A minibinder against an unannotated Actinomycetes protein

The surface we are covering today is built from a target loop carrying proline, isoleucine and phenylalanine, with aromatic side chains nearby and charged ones around the edges. It belongs to an unannotated protein from Actinomycetes, of which our sequence may be just one domain. Our binder is a helical minibinder of 74 residues.

Here is the target: MFIFGAIDFSAALVRVGKLLGFKVTVVDARPIFATKKRFQEADEVVVDWPHRWLEKQHVDPRTVIAVLTHDAKFDVPALVIALRTNAGYVGAMGSRRTHEDRLARLKEAGLTDDELARLYSPIGLDLGARTPEETAISIAAQMVQSRWGGTGASLATRSGPIHPGAPR

Here is the starting binder: SKLRKQLKNLDKKMLENKPKIEKLSDEDLAQFDEKPVNEFYDALEDPNKPDEELKKILKKQKKIFKKLKEKIAQ

Every structure and binding outcome here comes from computer prediction, with nothing measured at the bench. Each candidate makes one or more swaps in the parent sequence, meaning the best binder so far, and is compared with it. Swapped residues are always the binder's, and the partners they touch are the target's.

Candidate 1. We begin with I21V+E22D+E45R. Ile21 rests on the target's Pro31, Glu22 touches Thr35 and hydrogen-bonds to the Lys36 backbone, and Glu45 lies against Trp49 while pairing with Arg52. After these swaps, the binder shows a predicted loss in affinity, and it cannot be placed reliably. Arg45 may be repelled by the target's Arg52, but we cannot separate that from the other changes.

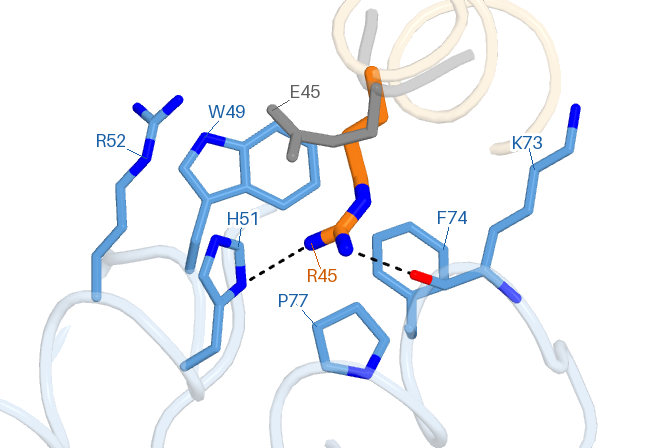
E45R near the target's Trp49, His51 and Arg52, with the old side chain gray, the new one orange and target residues blue. These views use one predicted model apiece and draw its polar contacts as dashes; the text counts only contacts that most of the models share.

Candidate 2. Next is L29F, in the second helix, where leucine only grazes the target's Ile32 and Thr35. As far as predicted binding goes, the swap is detrimental. No dependable docking emerges, perhaps because a rigid ring needs more room than leucine does.

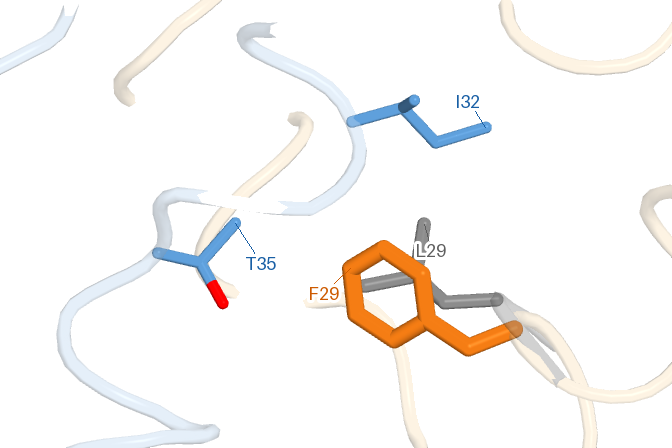
L29F beside the target's Ile32 and Thr35.

Candidate 3. Now take E22Y+E34Q+N38F. Glu22 meets the target's Thr35 and Lys36, Glu34 leans on Phe33, and Asn38 hydrogen-bonds to Arg30. With this trio, predicted binding weakens and the binder's position becomes uncertain. Phenylalanine cannot make asparagine's hydrogen bond, which is one possible cost among several.

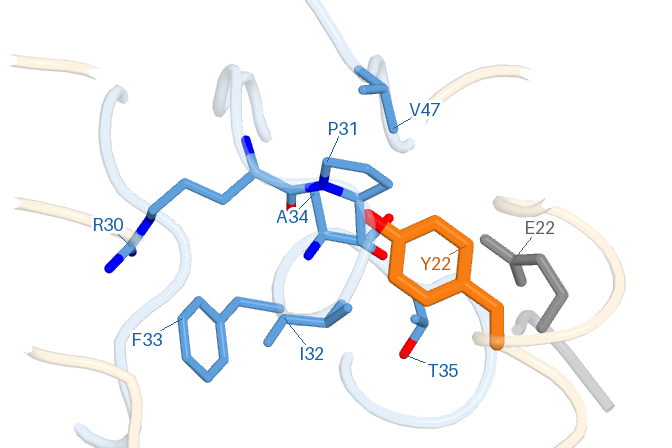
E22Y, overlaid on the parent's pose, near the target's Ala34 and Thr35.

Candidate 4. In D26R+V37R+L68F, Asp26 brushes the target's Lys37 and Arg38, Val37 sits against Arg30 and Phe33, and Leu68 just reaches Ile32. The modeling suggests that these swaps loosen binding, though it offers no trustworthy complex. Both new arginines would face positive target residues, so repulsion is plausible.

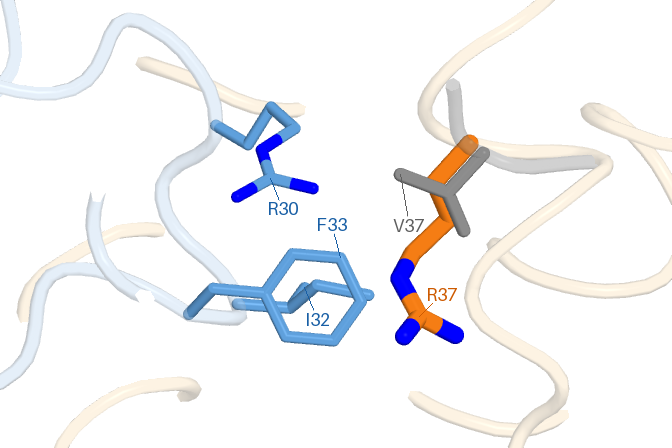
V37R, overlaid on the parent's pose, with the target's Arg30, Ile32 and Phe33.

Candidate 5. Consider L24G+E34M+V37Y. The backbone of Leu24 hydrogen-bonds to the target's Lys37, Glu34 and Val37 both touch Phe33, and Val37 also meets Arg30. With these installed, we expect an inferior binder, and its placement is unresolved. Glycine may slacken the binder's loop, or tyrosine may crowd valine's spot. We still hold the starting sequence.

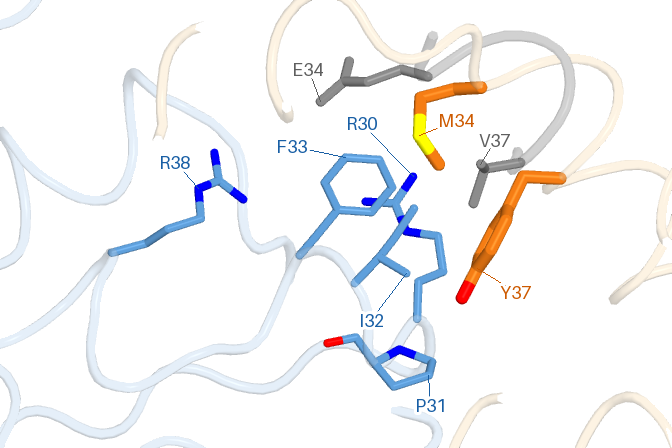
E34M+V37Y by the target's Arg30, Ile32 and Phe33.

Candidate 6. We turn to E45M, in the third helix, where glutamate lies on the target's Trp49 and forms a salt bridge with Arg52. Relative to the parent sequence, this is predicted to bind better. Met45 contacts the target's Trp49 and His51, while the binder's Tyr41 loses touch with Pro31. A flexible, nonpolar side chain seems to suit this aromatic patch enough to outweigh the lost salt bridge. We carry E45M forward.

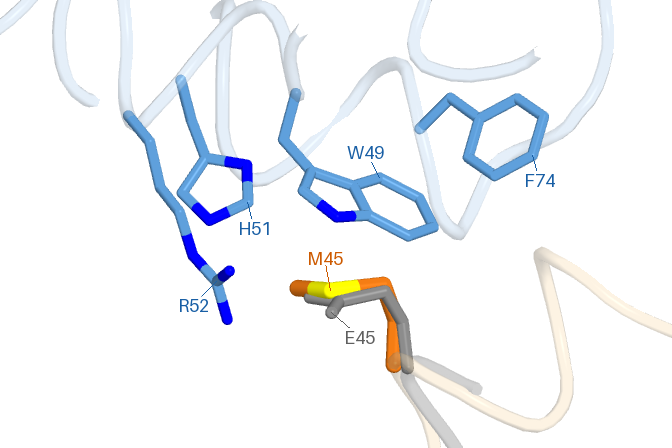
E45M among the target's Trp49, His51, Arg52 and Phe74.

Candidate 7. In E22K+D26G+E34R, we replace Glu22 by the target's Thr35 and Lys36, Asp26 at the edge of Lys37, and Glu34, which touches Phe33 and now pairs with Arg30. After this, the predicted loss in affinity is large, with no settled binding arrangement. Removing acids and adding bases opposite a positive surface probably works against association.

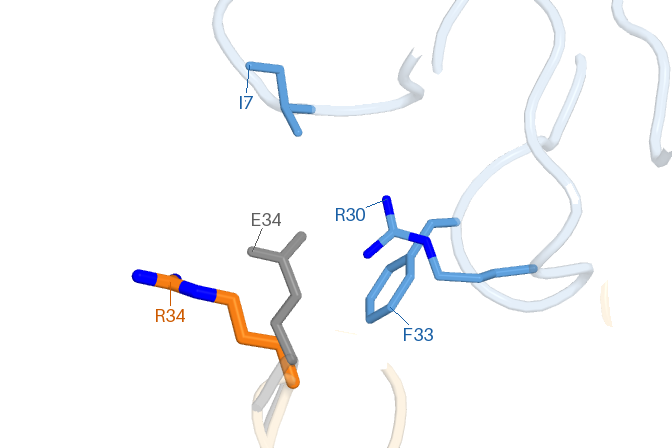
E34R, overlaid on the parent's pose, near the target's Arg30 and Phe33.

Candidate 8. Here is E22D by itself, shortening the glutamate that touches the target's Thr35 and bonds to the Lys36 backbone. For predicted binding, it is beneficial. Asp22 only skims the target from Ala34 to Lys37, but the binder's Lys18 gains a hydrogen bond to the Ala34 backbone. Perhaps the shorter side chain lets the first helix settle more comfortably. E22D joins the parent sequence, a reminder that a swap tested in a group, as in candidate 1, can fare differently alone.

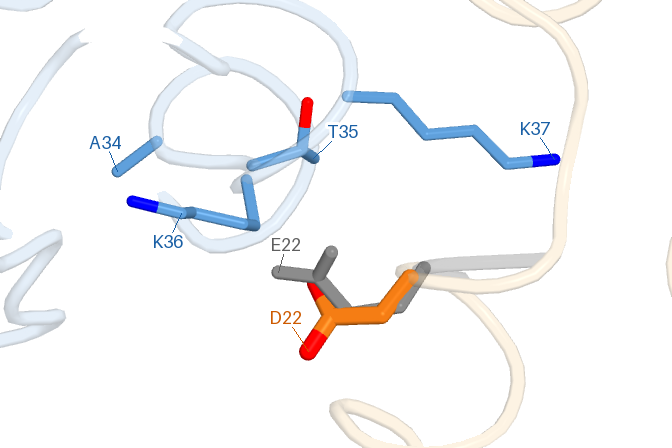
E22D alongside the target's Ala34, Thr35, Lys36 and Lys37.

Candidate 9. K23E reverses the charge of a residue whose backbone hydrogen-bonds to the target's Lys37. With it, predicted binding holds about steady. The bond survives, presumably because it does not depend on the side chain. We keep Lys23.

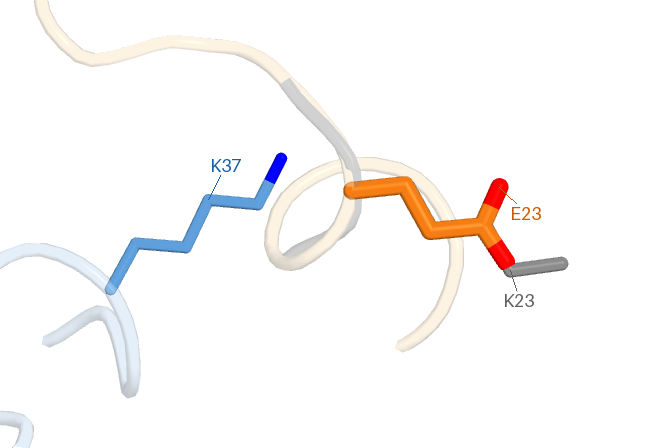
K23E next to the target's Lys37.

Candidate 10. D22Y replaces the aspartate lightly touching the target's Ala34 through Lys37. The modeled complex suggests that this loosens binding greatly. Tyr22 does settle against the target's Thr35 and Lys36, but the binder's Lys18 loses its bond to Ala34. The ring may wedge the helix out of position, so added contact need not mean a better fit.

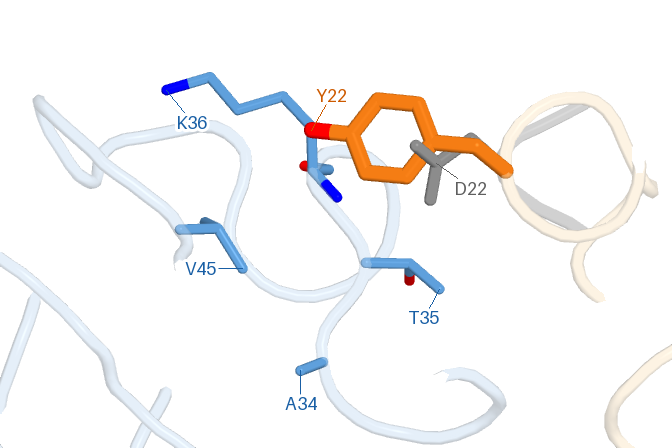
D22Y with the target's Ala34, Thr35 and Lys36.

Candidate 11. N38Y changes the asparagine that hydrogen-bonds to the target's Arg30. With tyrosine installed, we predict a far inferior binder that finds no convincing position. Both aromatic residues tried here appear in candidates predicted to be weaker, and this single swap suggests that the site needs something small and polar.

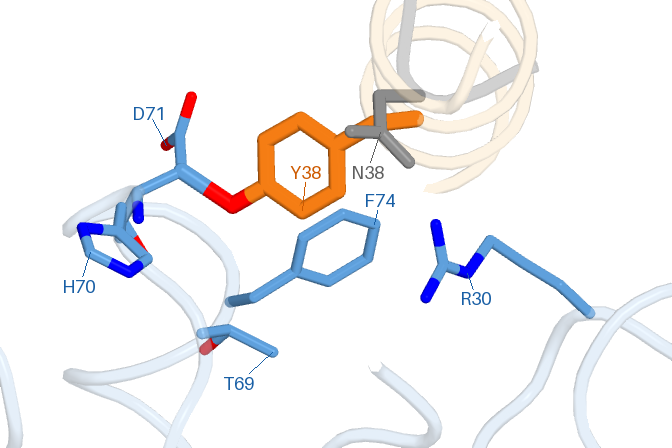
N38Y near the target's Arg30, Asp71 and Phe74.

Candidate 12. Now for K5E+M45E+K62P. Neither lysine makes lasting contact, while Met45 by now touches the target's Trp49, His51 and Phe74. Relative to the parent sequence, this is expected to bind much worse. Glu45 keeps Trp49, hydrogen-bonds to His51 and regains the Arg52 salt bridge, and the binder's Leu29 picks up Ile32. The drop agrees with the earlier preference for methionine, but proline could also disrupt the fourth helix.

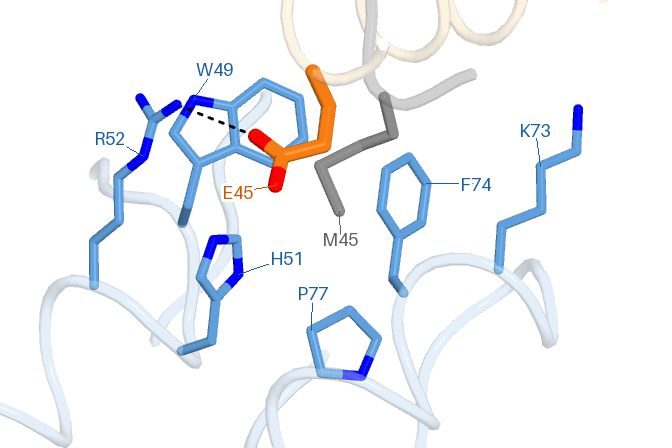
M45E among the target's Trp49, His51, Arg52 and Phe74.

Candidate 13. In D22E+F32I+D42E, Asp22 skims the target's loop, Phe32 rests on the target's Ile32, and Asp42 sits near the like-charged Asp71. After these swaps, predicted affinity falls. Glu22 meets Thr35 and Glu42 reaches Phe74, but the acid still faces Asp71, and the new isoleucine hardly touches its partner. The binder's Lys18, Ile21 and Lys23 also lose their holds on Ala34, Pro31 and Lys37, suggesting that the first helix shifts.

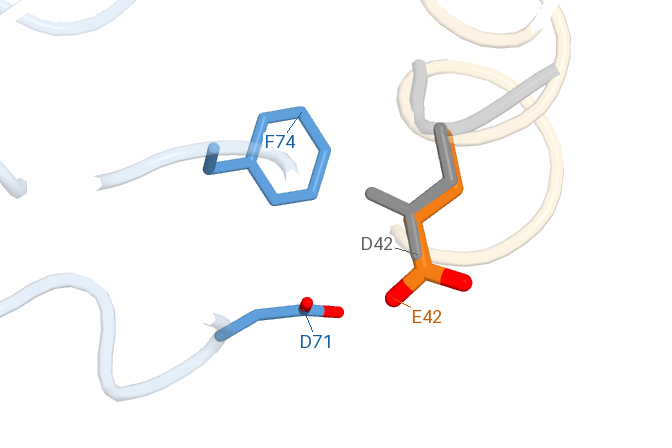
D42E beside the target's Asp71 and Phe74.

Candidate 14. M14F alters a first-helix methionine that now makes only glancing contact with the target's Pro31 and Ile32. As far as predicted binding goes, it is beneficial. Phe14 sits firmly against the target's Ile32, and its broad ring probably covers that hydrophobic side chain more fully. M14F enters the parent sequence.

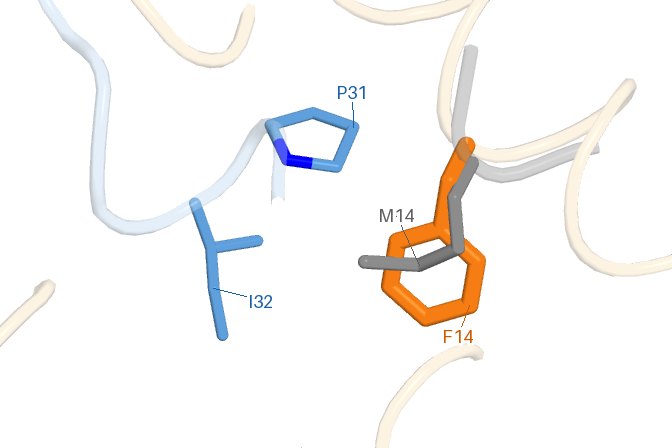
M14F by the target's Pro31 and Ile32.

Candidate 15. Take D11E+D26L+D42R. Asp11 has no stable partner, Asp26 grazes the target's Lys37 and Arg38, and Asp42 touches Lys73 close to Asp71. With these swaps, predicted binding improves. Glu11 hydrogen-bonds to Trp49, Leu26 lies along Lys37 and Arg38, and Arg42 forms a salt bridge with Asp71 while contacting Lys73 and Phe74. The binder's Lys18 gives up Pro31 and its Ala34 bond, so that bond is evidently dispensable. Turning repulsion into attraction at position 42 is an appealing explanation, but no swap is isolated, and we carry all three forward.

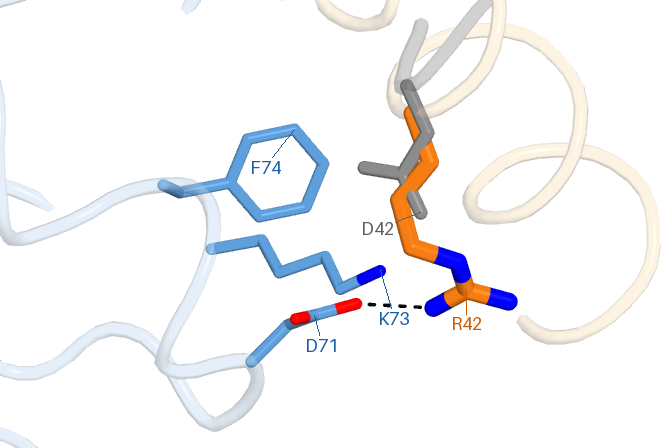
D42R with the target's Asp71, Lys73 and Phe74.

Candidate 16. E11L+K23G+L26F changes Glu11, bonded to the target's Trp49, Lys23, whose backbone holds Lys37, and Leu26, lying on Lys37 and Arg38. The modeling suggests much looser binding and leaves the complex undefined. Leucine cannot keep the Trp49 bond, glycine may fray the helix end, and phenylalanine may fit poorly. Any of these could contribute.

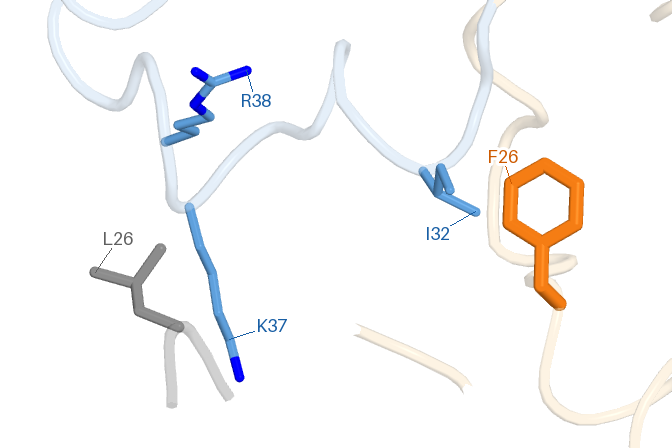
L26F, overlaid on the parent's pose, near the target's Ile32, Lys37 and Arg38.

Candidate 17. K18N shortens the lysine resting on the target's Val47. With asparagine installed, we expect a far inferior binder, and no reliable docking appears. Lysine's long hydrocarbon stem probably supplies packing that a short amide cannot, although the lost charge may matter too.

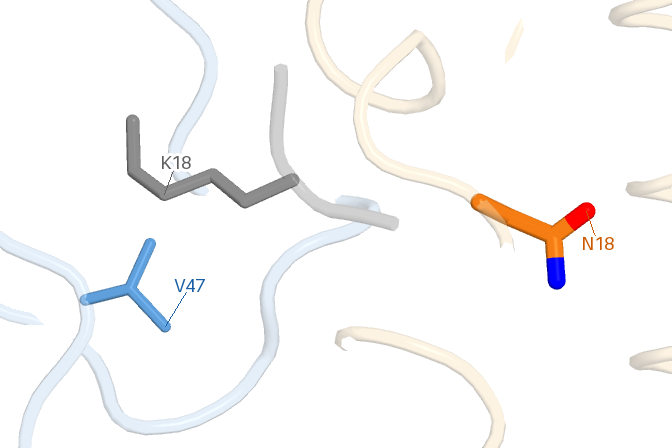
K18N, overlaid on the parent's pose, near the target's Val47.

Candidate 18. In E11M+E34Q+L68E, Glu11 bonds to the target's Trp49, Glu34 pairs with Arg30 and touches Phe33, and Leu68 now sits against Ile32. Relative to the parent sequence, this is predicted to bind much worse, and its position is in doubt. The swaps remove the acids behind those polar contacts and put a charge beside a hydrophobic residue, so we cannot single out a cause.

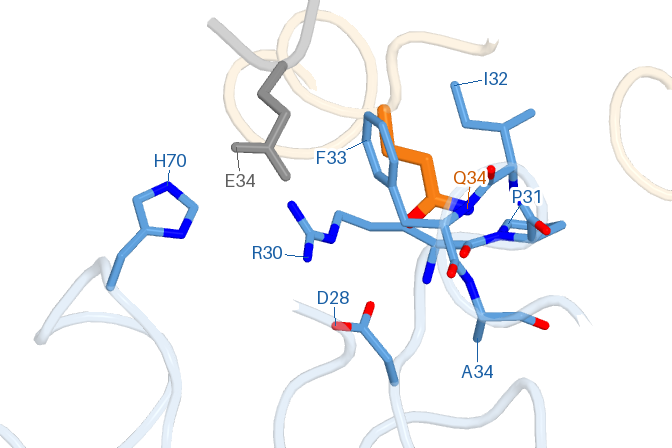
E34Q, overlaid on the parent's pose, near the target's Arg30 and Phe33.

Our best design is therefore candidate 15, carrying D11E+M14F+E22D+D26L+D42R+E45M. It is predicted to bind far better than the starting binder, with a confidently modeled interface.

Here is its sequence: SKLRKQLKNLEKKFLENKPKIDKLSLEDLAQFDEKPVNEFYRALMDPNKPDEELKKILKKQKKIFKKLKEKIAQ

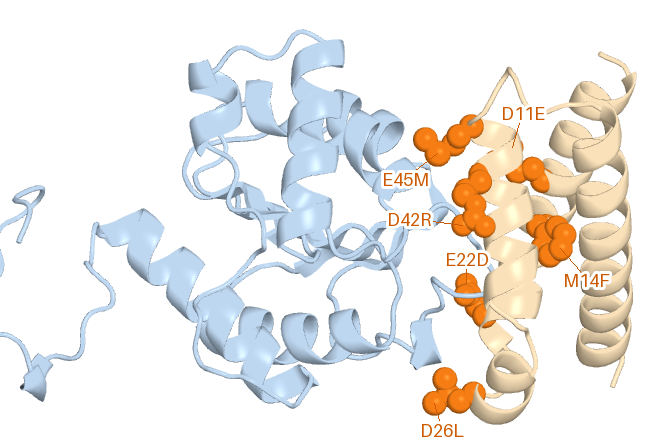
The final complex, with the target pale blue, the binder pale orange and side chains that differ from the start as orange spheres.

So what does this target want? The predictions favor nonpolar cover for its Pro31, Ile32 and Phe33, supplied by the binder's Phe14, Leu15, Ile21, Phe32, Val37 and Leu68. They also favor packing around the target's Trp49 and Phe74, from the binder's Tyr41, Leu44 and Met45. Single swaps support phenylalanine at binder position 14, methionine at 45, a short aspartate at 22, leucine at 29, and lysine at 18, against the target's Val47.

Around that packing, the modeled binder holds the target's Arg30 with Glu34 and Asn38, and the target's Lys37 through the backbone of residues 23 and 24. Glu11, Leu26 and Arg42 are favored as a group, offering a hydrogen bond to the target's Trp49, packing along Lys37 and Arg38, and a countercharge for Asp71.

The predictions argue against aromatic rings at binder positions 22, 29 and 38, and against asparagine at 18. More tentatively, since the evidence comes from combined swaps, they discourage new positive charges facing the target's Arg30, Lys37 and Arg38, and glycine or proline in the binder's helices and the loop that holds Lys37.